User: The target is phosphoribosyl-AMP cyclohydrolase from Zymomonas mobilis subsp. mobilis.

Target sequence: MQNDQDYGNKLNPAWDEKGLITAVLTDAKTGLLLMVAHMNKESFELSMATKEATFWSRSRKKIWRKGEESGHVMKIQEIRIDCDQDTLWLKVIPMGPACHTGAQSCFYRLVEDGHLVTIPKDKI

Starting minibinder sequence: GREEMIKAVEKAVKLLTKIAISLYKYMVEKGFSEGEIEEVRKTVIKKIVDAIQELDKLEEKLKQ

This is the structural model for those sequences.
């Protein structure tokens, strides 16, 4: 099948009804899961043009480049897309903390029995 | 006035974004080397992105 989403060579992202795709970011050196965000077509294409991770903010309704204010940009090393092309996996070199809280990863809390437990920085 | 300036800034951001994307896509389609694309990325495209950032700051001030 020439246009098979699962097996073809054609880049055809499955934008959702709001024109968005999920983007998952990992540290290219360690494999650490850093954050999850969203892209529209424009922010995805700008990410490719700049090699700096650029997202769509649902709350602010505008494009934003991760770390543009702090200088802690996410330098893209590799982009993968999942089998049905509805999720992007960006392997990045983070130039600083990935989370606005200052954490290396936004995934710094465990979910345990209806509550959260913060992971110590040395164990992330 | 102020509202018209905000609209002009928003339009400028969209146009600059399209220029950066179009330049990159053109170079890829014409088979420019990775080194040539990277040179344009770190010079011209970076300046376009910097301009977008300054326009975003101006927009925030205008909306205060």
């Amino acid at each position: 099948m020439q246009n098979d989403q699962d097996y073809g060579n054609k880049l055809n992202p499955a934008w959702d009804e709001k024109g968005l795709i999920t983007a998952v970011l990992t540290d290219a050196k360690t494999g650490l899961l850093l954050m999850v965000a969203h892209m529209n077509k424009e922010s995805f294409e700008l990410s490719m043009a700049t090699k700096e991770a650029t997202f769509w903010s649902r709350s602010r309704k505008k494009i934003w480049r991760k770390g543009e204010e702090s200088g802690h940009v996410m330098k893209i090393q590799e982009i993968r897309i999942d089998c049905d092309q509805d999720t992007l996996w960006l392997k990045v070199i983070p130039m600083g903390p990935a989370c606005h809280t200052g954490a290396q990863s936004c995934f710094y809390r465990l979910v345990e029995d209806g509550h959260l437990v913060t992971i110590p920085k040395d164990k992330i | 006035g102020r509202e018209e300036m905000i609209k002009a800034v928003e339009k400028a951001v969209k146009l600059l974004t399209k220029i950066a994307i179009s330049l990159y896509k053109y170079m890829v389609e014409k088979g420019f080397s990775e080194g040539e694309i990277e040179e344009v990325r770190k010079t011209v495209i970076k300046k376009i992105v910097d301009a977008i950032q300054e326009l975003d700051k101006l927009e925030e001030k205008l909306k205060q």

Expert: All structures and binding outcomes discussed here are computed predictions, not measurements.

User: With the starting sequence as the template, what does Tyr24Arg do in the binder?

Expert: Tyr24, on helix 1, rests against the target's Met48 and Ala49. The replacement is predicted to be deleterious. No reliable binding pose emerges, possibly because a flexible, charged side chain is a poor substitute for a ring on this nonpolar patch.

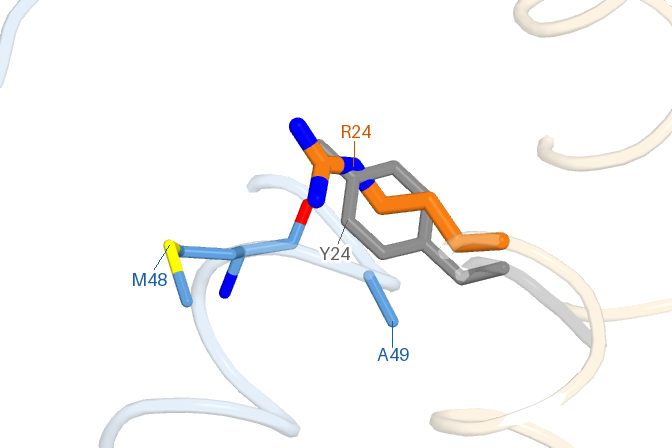
Tyr24Arg beside target Met48 and Ala49, with the old side chain in gray, the new one in orange and target residues in blue. The close-ups each come from a single predicted structure, whose polar contacts are dashed; the text goes by what most predictions agree on, which may be fewer bonds.

User: What about Ile45Asp with Val49Ala?

Expert: Both are on helix 2, where Ile45 grazes the target's Ala49 and Thr50, and Val49 lies against its Arg65. The pair is predicted to be strongly deleterious, and the binder cannot be placed with confidence. Adding a charge and trimming a side chain may spoil a hydrophobic face, though the two effects cannot be separated.

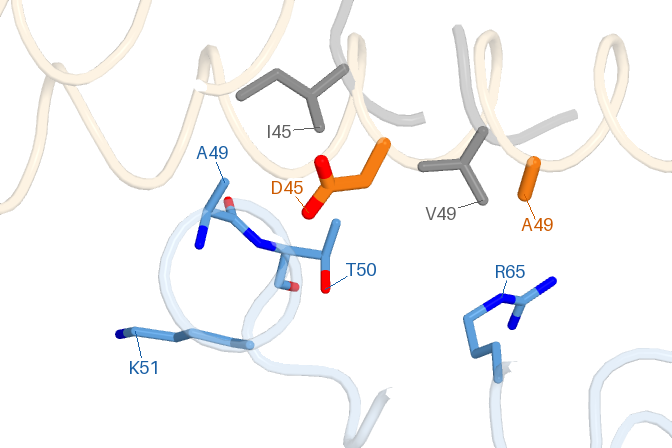
Ile45Asp and Val49Ala, laid onto the template's pose, near target Ala49, Thr50, Lys51 and Arg65.

User: How does Lys46Val fare?

Expert: Lys46, on helix 2, has no consistent contact with the target. Valine is predicted to be beneficial, and this variant becomes the template. Val46 settles against target Thr50 and Glu52, while the binder's Ile45 gains contact with target Ala49 and its Asp50 forms a salt bridge with target Arg65. A compact nonpolar side chain probably lets the helix sit more snugly.

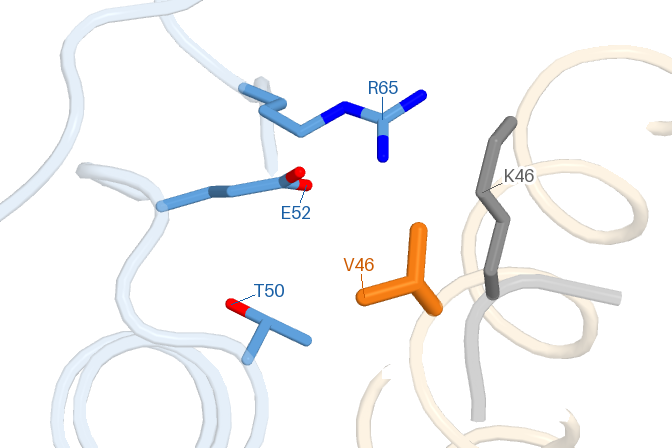
Lys46Val with target Thr50, Glu52 and Arg65.

User: And Ile21Met?

Expert: Ile21, on helix 1, nestles among Glu42, Glu45 and Leu46 of a target helix. Methionine there is predicted to be strongly deleterious. It touches the same residues, so the contacts do not explain the result; the stiffer, branched shape of isoleucine may matter.

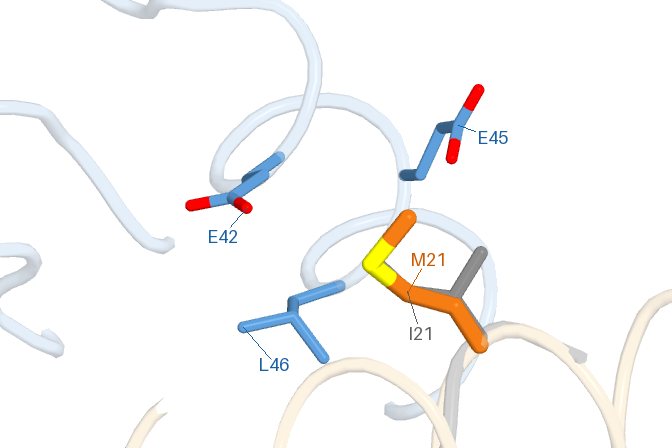
Ile21Met among target Glu42, Glu45 and Leu46.

User: What happens with Val46Pro?

Expert: Val46 lies against target Thr50 and Glu52. This replacement is predicted to be deleterious. Proline makes no lasting contact, the binder's Asp50 loses its bridge to target Arg65, and its Thr17 leaves target Glu42 and Leu46. Proline lacks the backbone NH that helices use for hydrogen bonding, so a distortion of helix 2 may spread across the interface.

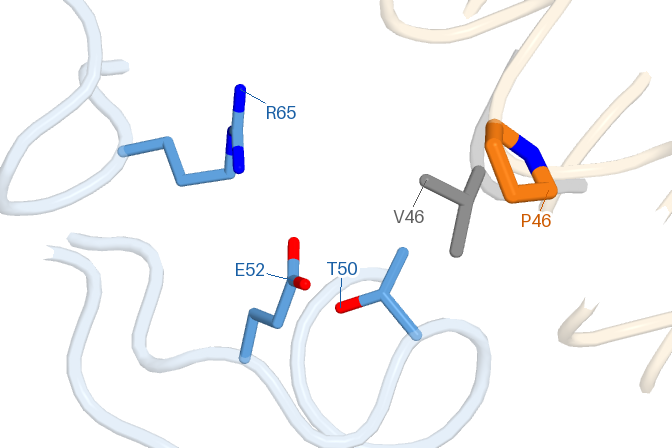
Val46Pro with target Thr50, Glu52 and Arg65.

User: What if Ile21Asn and Arg41Val come together?

Expert: Ile21 contacts target Glu42, Glu45 and Leu46. Arg41, on helix 2, hydrogen-bonds to the backbone of target Met48 and Ala49 and lies along Ala49, Thr50 and the similarly charged Lys51. The variant is predicted to be strongly deleterious and has no dependable pose. A polar amide probably suits target Leu46 poorly, but either replacement could be responsible.

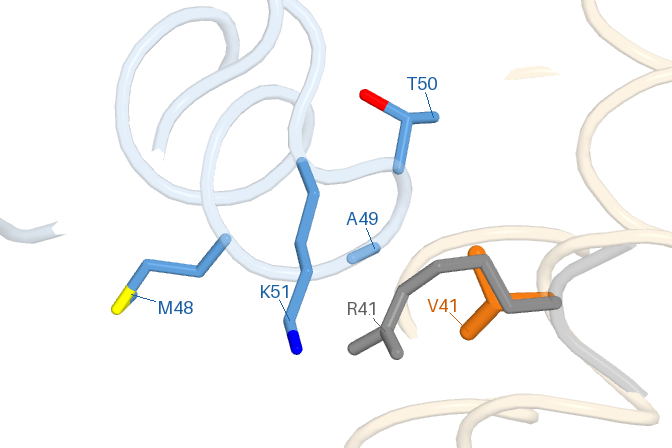
Arg41Val, laid onto the template's pose, near target Met48, Ala49, Thr50 and Lys51.

User: What does Lys25Asn do?

Expert: Lys25, on helix 1, leans on target Glu45 and forms a salt bridge with it. Asparagine is predicted to be strongly deleterious. The binder adopts a different pose, with Asn25 touching target Lys62 and Ile63 and hydrogen-bonding to the latter's backbone. The short side chain may be unable to reach Glu45 and support the original arrangement.

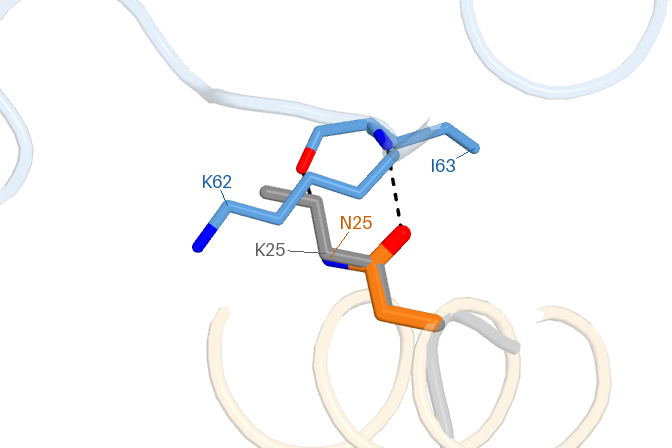
Lys25Asn near target Lys62 and Ile63, with the template laid onto the variant's pose.

User: How about Asp56Asn?

Expert: In the template, Asp56 on helix 2 only brushes Lys62 and Ile63 on a target strand. The replacement is predicted to be beneficial and is carried forward. Asn56 rests on target Lys62 and hydrogen-bonds to the Ile63 backbone, plausibly because an amide can donate a hydrogen bond where a carboxylate cannot. Elsewhere, binder Glu59 gains packing against target Lys62, although binder Gln53 loses its hydrogen bond to target Arg65 and binder Glu54 approaches the like charge of target Glu68.

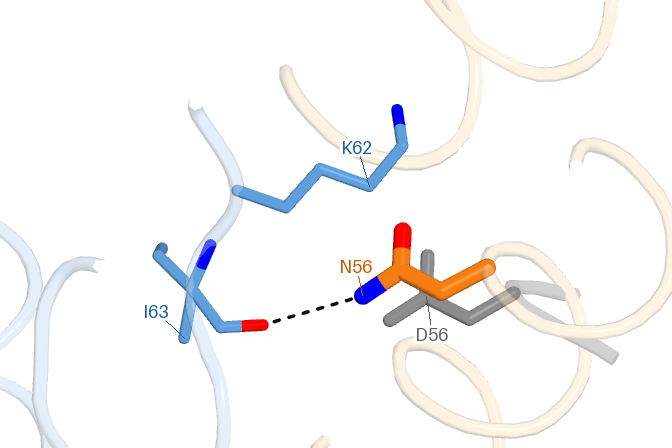
Asp56Asn beside target Lys62 and Ile63.

User: What comes of Ala20Met with Glu34Ser?

Expert: Ala20, on helix 1, lightly touches target Leu46 and Ala49, while Glu34, on helix 2, just reaches target Lys51. Together the replacements are predicted to be strongly deleterious, leaving no trustworthy pose. Methionine may crowd a tight space, though losing the negative charge near Lys51 could also contribute.

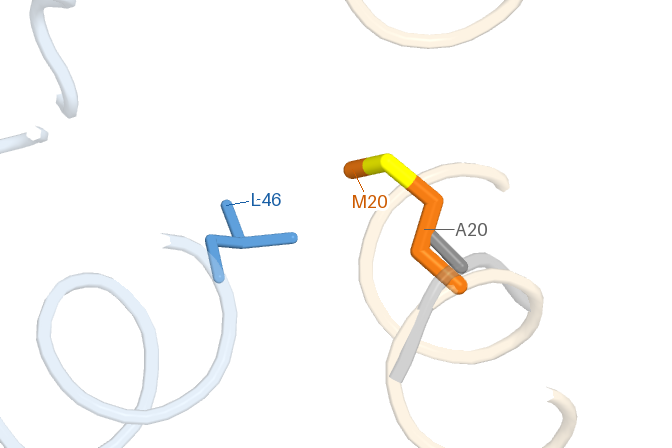
Ala20Met, laid onto the template's pose, beside target Leu46.

User: And Thr17Phe?

Expert: Thr17, on helix 1, sits against target Glu42 and Leu46. Phenylalanine is predicted to be strongly deleterious. It keeps both partners, but binder Ile21 loses contact with target Glu42, and binder Glu59 no longer packs against target Lys62. The large ring may shift how the binder sits.

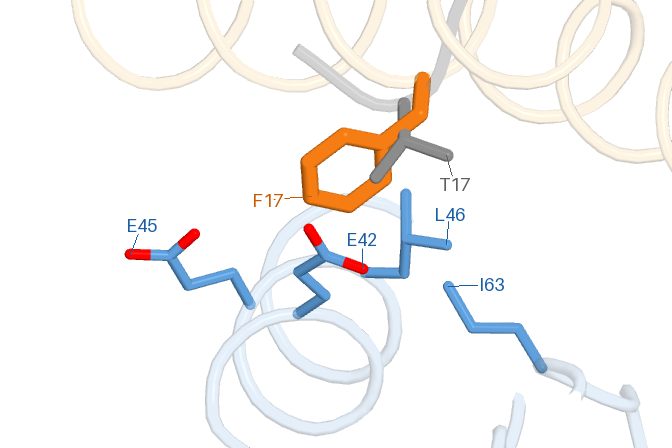
Thr17Phe with target Glu42, Glu45, Leu46 and Ile63.

User: What about Thr17Ile combined with Val46Lys?

Expert: Thr17 meets target Glu42 and Leu46, and Val46 meets target Thr50 and Glu52. This combination is predicted to be strongly deleterious. Ile17 keeps the threonine's contacts and adds target Ile63, whereas Lys46 finds no stable partner. Undoing the favorable valine probably explains at least part of the loss, and the isoleucine's own effect is unresolved.

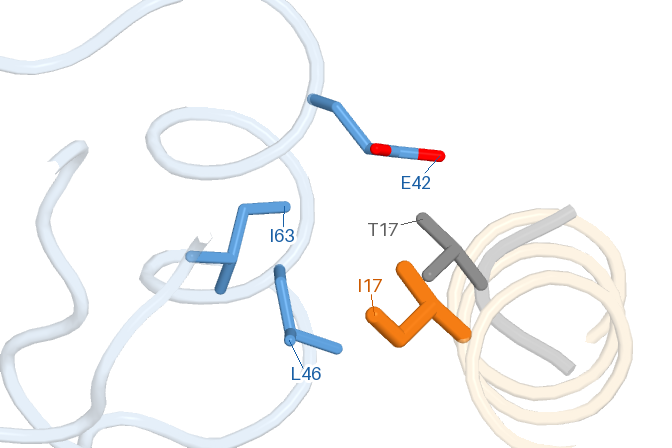
Thr17Ile with target Glu42, Leu46 and Ile63.

User: How does Tyr24Ser compare with the template?

Expert: Tyr24 covers target Met48 and Ala49. Shrinking it to serine is predicted to be strongly deleterious. Ser24 reaches only Ala49, binder Arg41 loses its hydrogen bond to the Met48 backbone, and binder Glu59 loses its packing against target Lys62. Taken with the arginine variant, this suggests that the patch favors a broad aromatic surface.

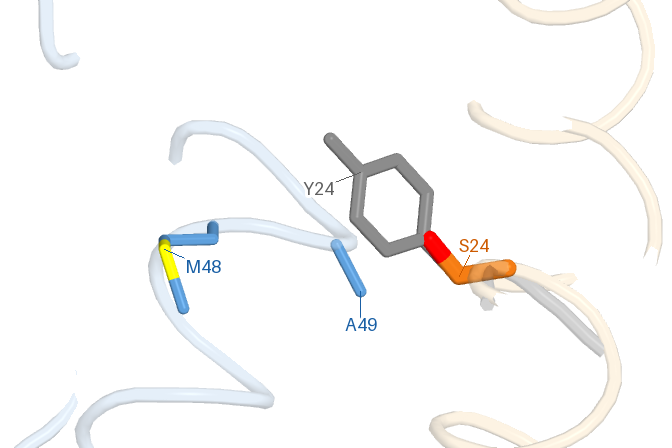
Tyr24Ser beside target Met48 and Ala49.

User: What is the effect of Arg41Tyr?

Expert: Arg41 runs along target Ala49, Thr50 and Lys51 and hydrogen-bonds to the backbone of Met48 and Ala49. Tyrosine is predicted to be strongly deleterious. No convincing pose results, perhaps because a rigid ring cannot fit where arginine bends along the surface.

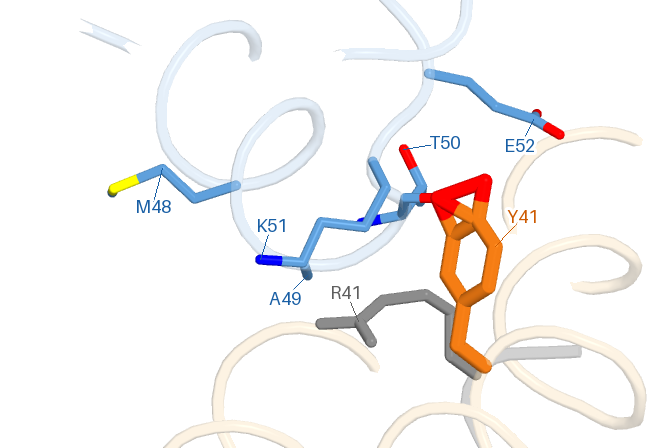
Arg41Tyr with target Met48, Ala49, Thr50, Lys51 and Glu52.

User: And Arg41Ser?

Expert: The same arginine spans the target from Met48 to Lys51. Serine is predicted to be neutral, so the template keeps Arg41. Ser41 retains only the hydrogen bond to the backbone of target Ala49, while binder Gln53 gains contact with target Trp64. Relief of repulsion from target Lys51 may offset the lost contacts.

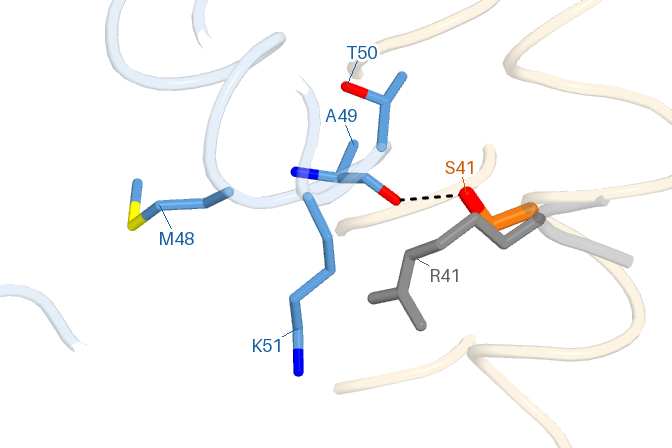
Arg41Ser with target Met48, Ala49, Thr50 and Lys51.

User: What does Glu59Asp change?

Expert: Glu59, late in helix 2, lies against target Lys62 and forms a salt bridge with it. The shorter acid is predicted to be neutral, and the template stays as it is. Asp59 preserves both interactions, suggesting that either length can deliver the charge.

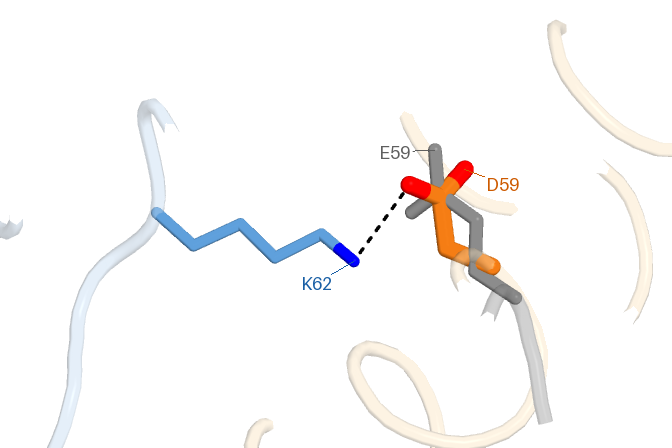
Glu59Asp beside target Lys62.

User: How do Thr17Val and Lys25Tyr fare together?

Expert: Thr17 touches target Glu42 and Leu46, and Lys25 pairs with target Glu45. The variant is predicted to be neutral and is not carried forward. Val17, similar in size to threonine, keeps its contacts and adds target Ile63, while Tyr25 lies against Glu45. Packing may stand in for the salt bridge, though a gain at one position could mask a loss at the other.

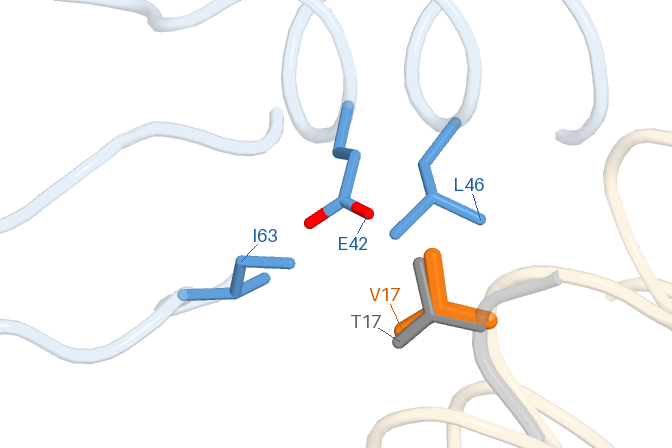
Thr17Val with target Glu42, Leu46 and Ile63.

User: What about Gln53Glu?

Expert: Gln53, on helix 2, rests against target Glu68. Glutamate is predicted to be neutral, leaving the template unchanged. Glu53 holds the same contact despite its negative charge, which suggests that this contact depends mostly on the side chain's carbon portion.

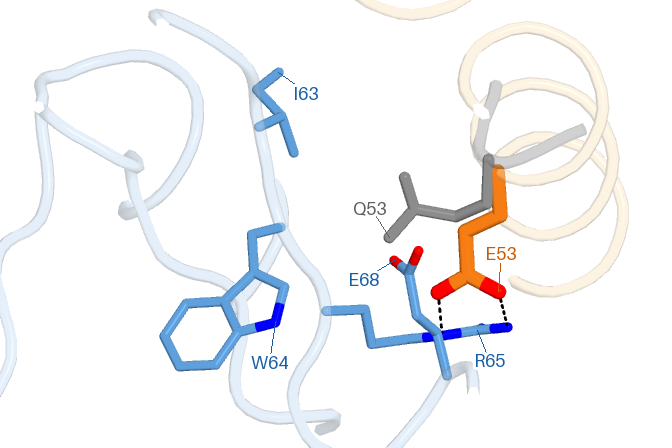
Gln53Glu with target Ile63, Trp64, Arg65 and Glu68.

User: What happens with Glu38Pro and Glu54Ser?

Expert: Both lie on helix 2, where Glu38 skims target Lys51 and Glu54 sits near the like charge of target Glu68. The pair is predicted to be deleterious. Neither new residue keeps in contact with the target, and binder Arg41 loses its hydrogen bond to the backbone of target Met48. Proline may disturb the helix enough to outweigh any relief of repulsion, but its effect is not isolated.

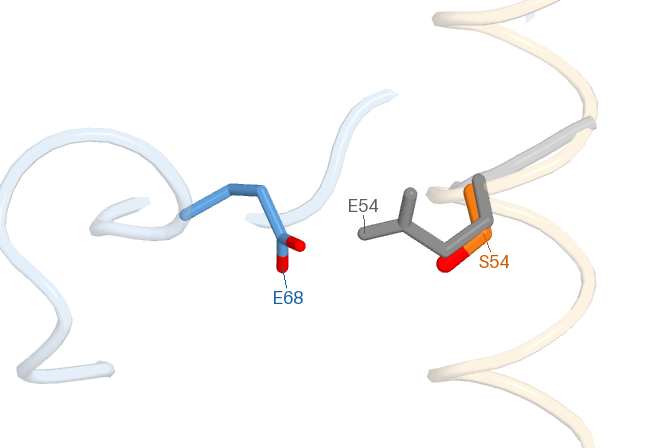
Glu54Ser near target Glu68.

User: And Ile45Phe with Gln53Ile?

Expert: On helix 2, Ile45 contacts target Ala49 and Gln53 contacts target Glu68. This variant is predicted to be beneficial and becomes the template. Phe45 stays on Ala49, while Ile53 touches target Trp64 as well as Glu68. Binder Val49 gains contact with target Leu46, and binder Glu54 is no longer close to Glu68. Broader hydrophobic packing is a likely reason, although neither replacement can take the credit alone.

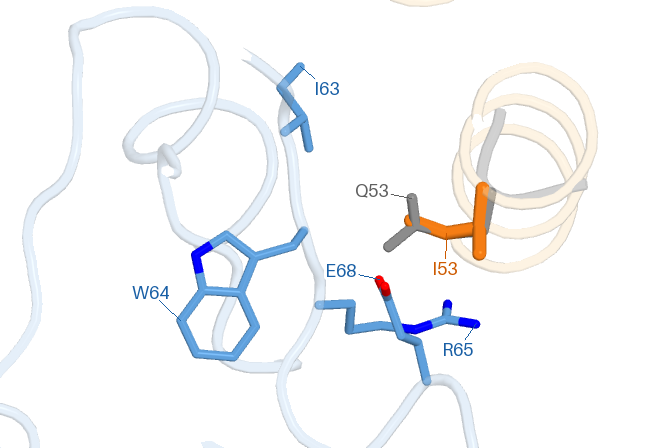
Gln53Ile with target Ile63, Trp64, Arg65 and Glu68.

User: Which design is best overall?

Expert: It is the one carrying Lys46Val, Asp56Asn, Ile45Phe and Gln53Ile. Together these are predicted to be strongly beneficial relative to the start, and the interface is modelled with confidence.

Final sequence: GREEMIKAVEKAVKLLTKIAISLYKYMVEKGFSEGEIEEVRKTVFVKIVDAIIELNKLEEKLKQ

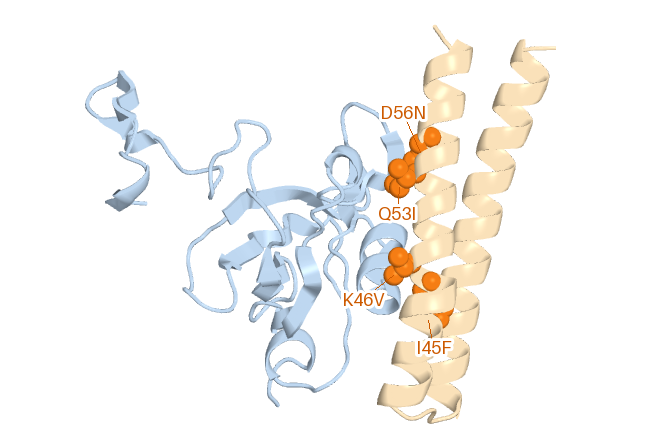
The whole final complex, with the target in pale blue, the binder in pale orange and side chains that differ from the start as orange spheres.

User: What does this target want from a binder?

Expert: On helix 1, the predictions favor a close fit to the target helix running from Glu42 to Ala49. That means a modest side chain such as threonine at binder position 17, isoleucine at 21, tyrosine at 24, and a residue at 25 long enough to reach target Glu45.

On helix 2, they favor a hydrophobic face: Val46 against target Thr50 and Glu52, Val49 against target Leu46, Thr50 and Arg65, and the pairing of Phe45 with Ile53, which meet target Ala49 and Trp64 respectively. Polar contacts flank this face. Arginine or serine at 41 and asparagine at 56 hydrogen-bond to the target's backbone, while Asp50 and either acid at 59 pair with target Arg65 and Lys62.

The predictions disfavor rings at binder positions 17 and 41, methionine at 21, arginine or serine at 24, asparagine at 25, and lysine or proline at 46. Bulk at 20, proline at 38 and an acid at 45 also look risky, although that evidence comes only from paired replacements.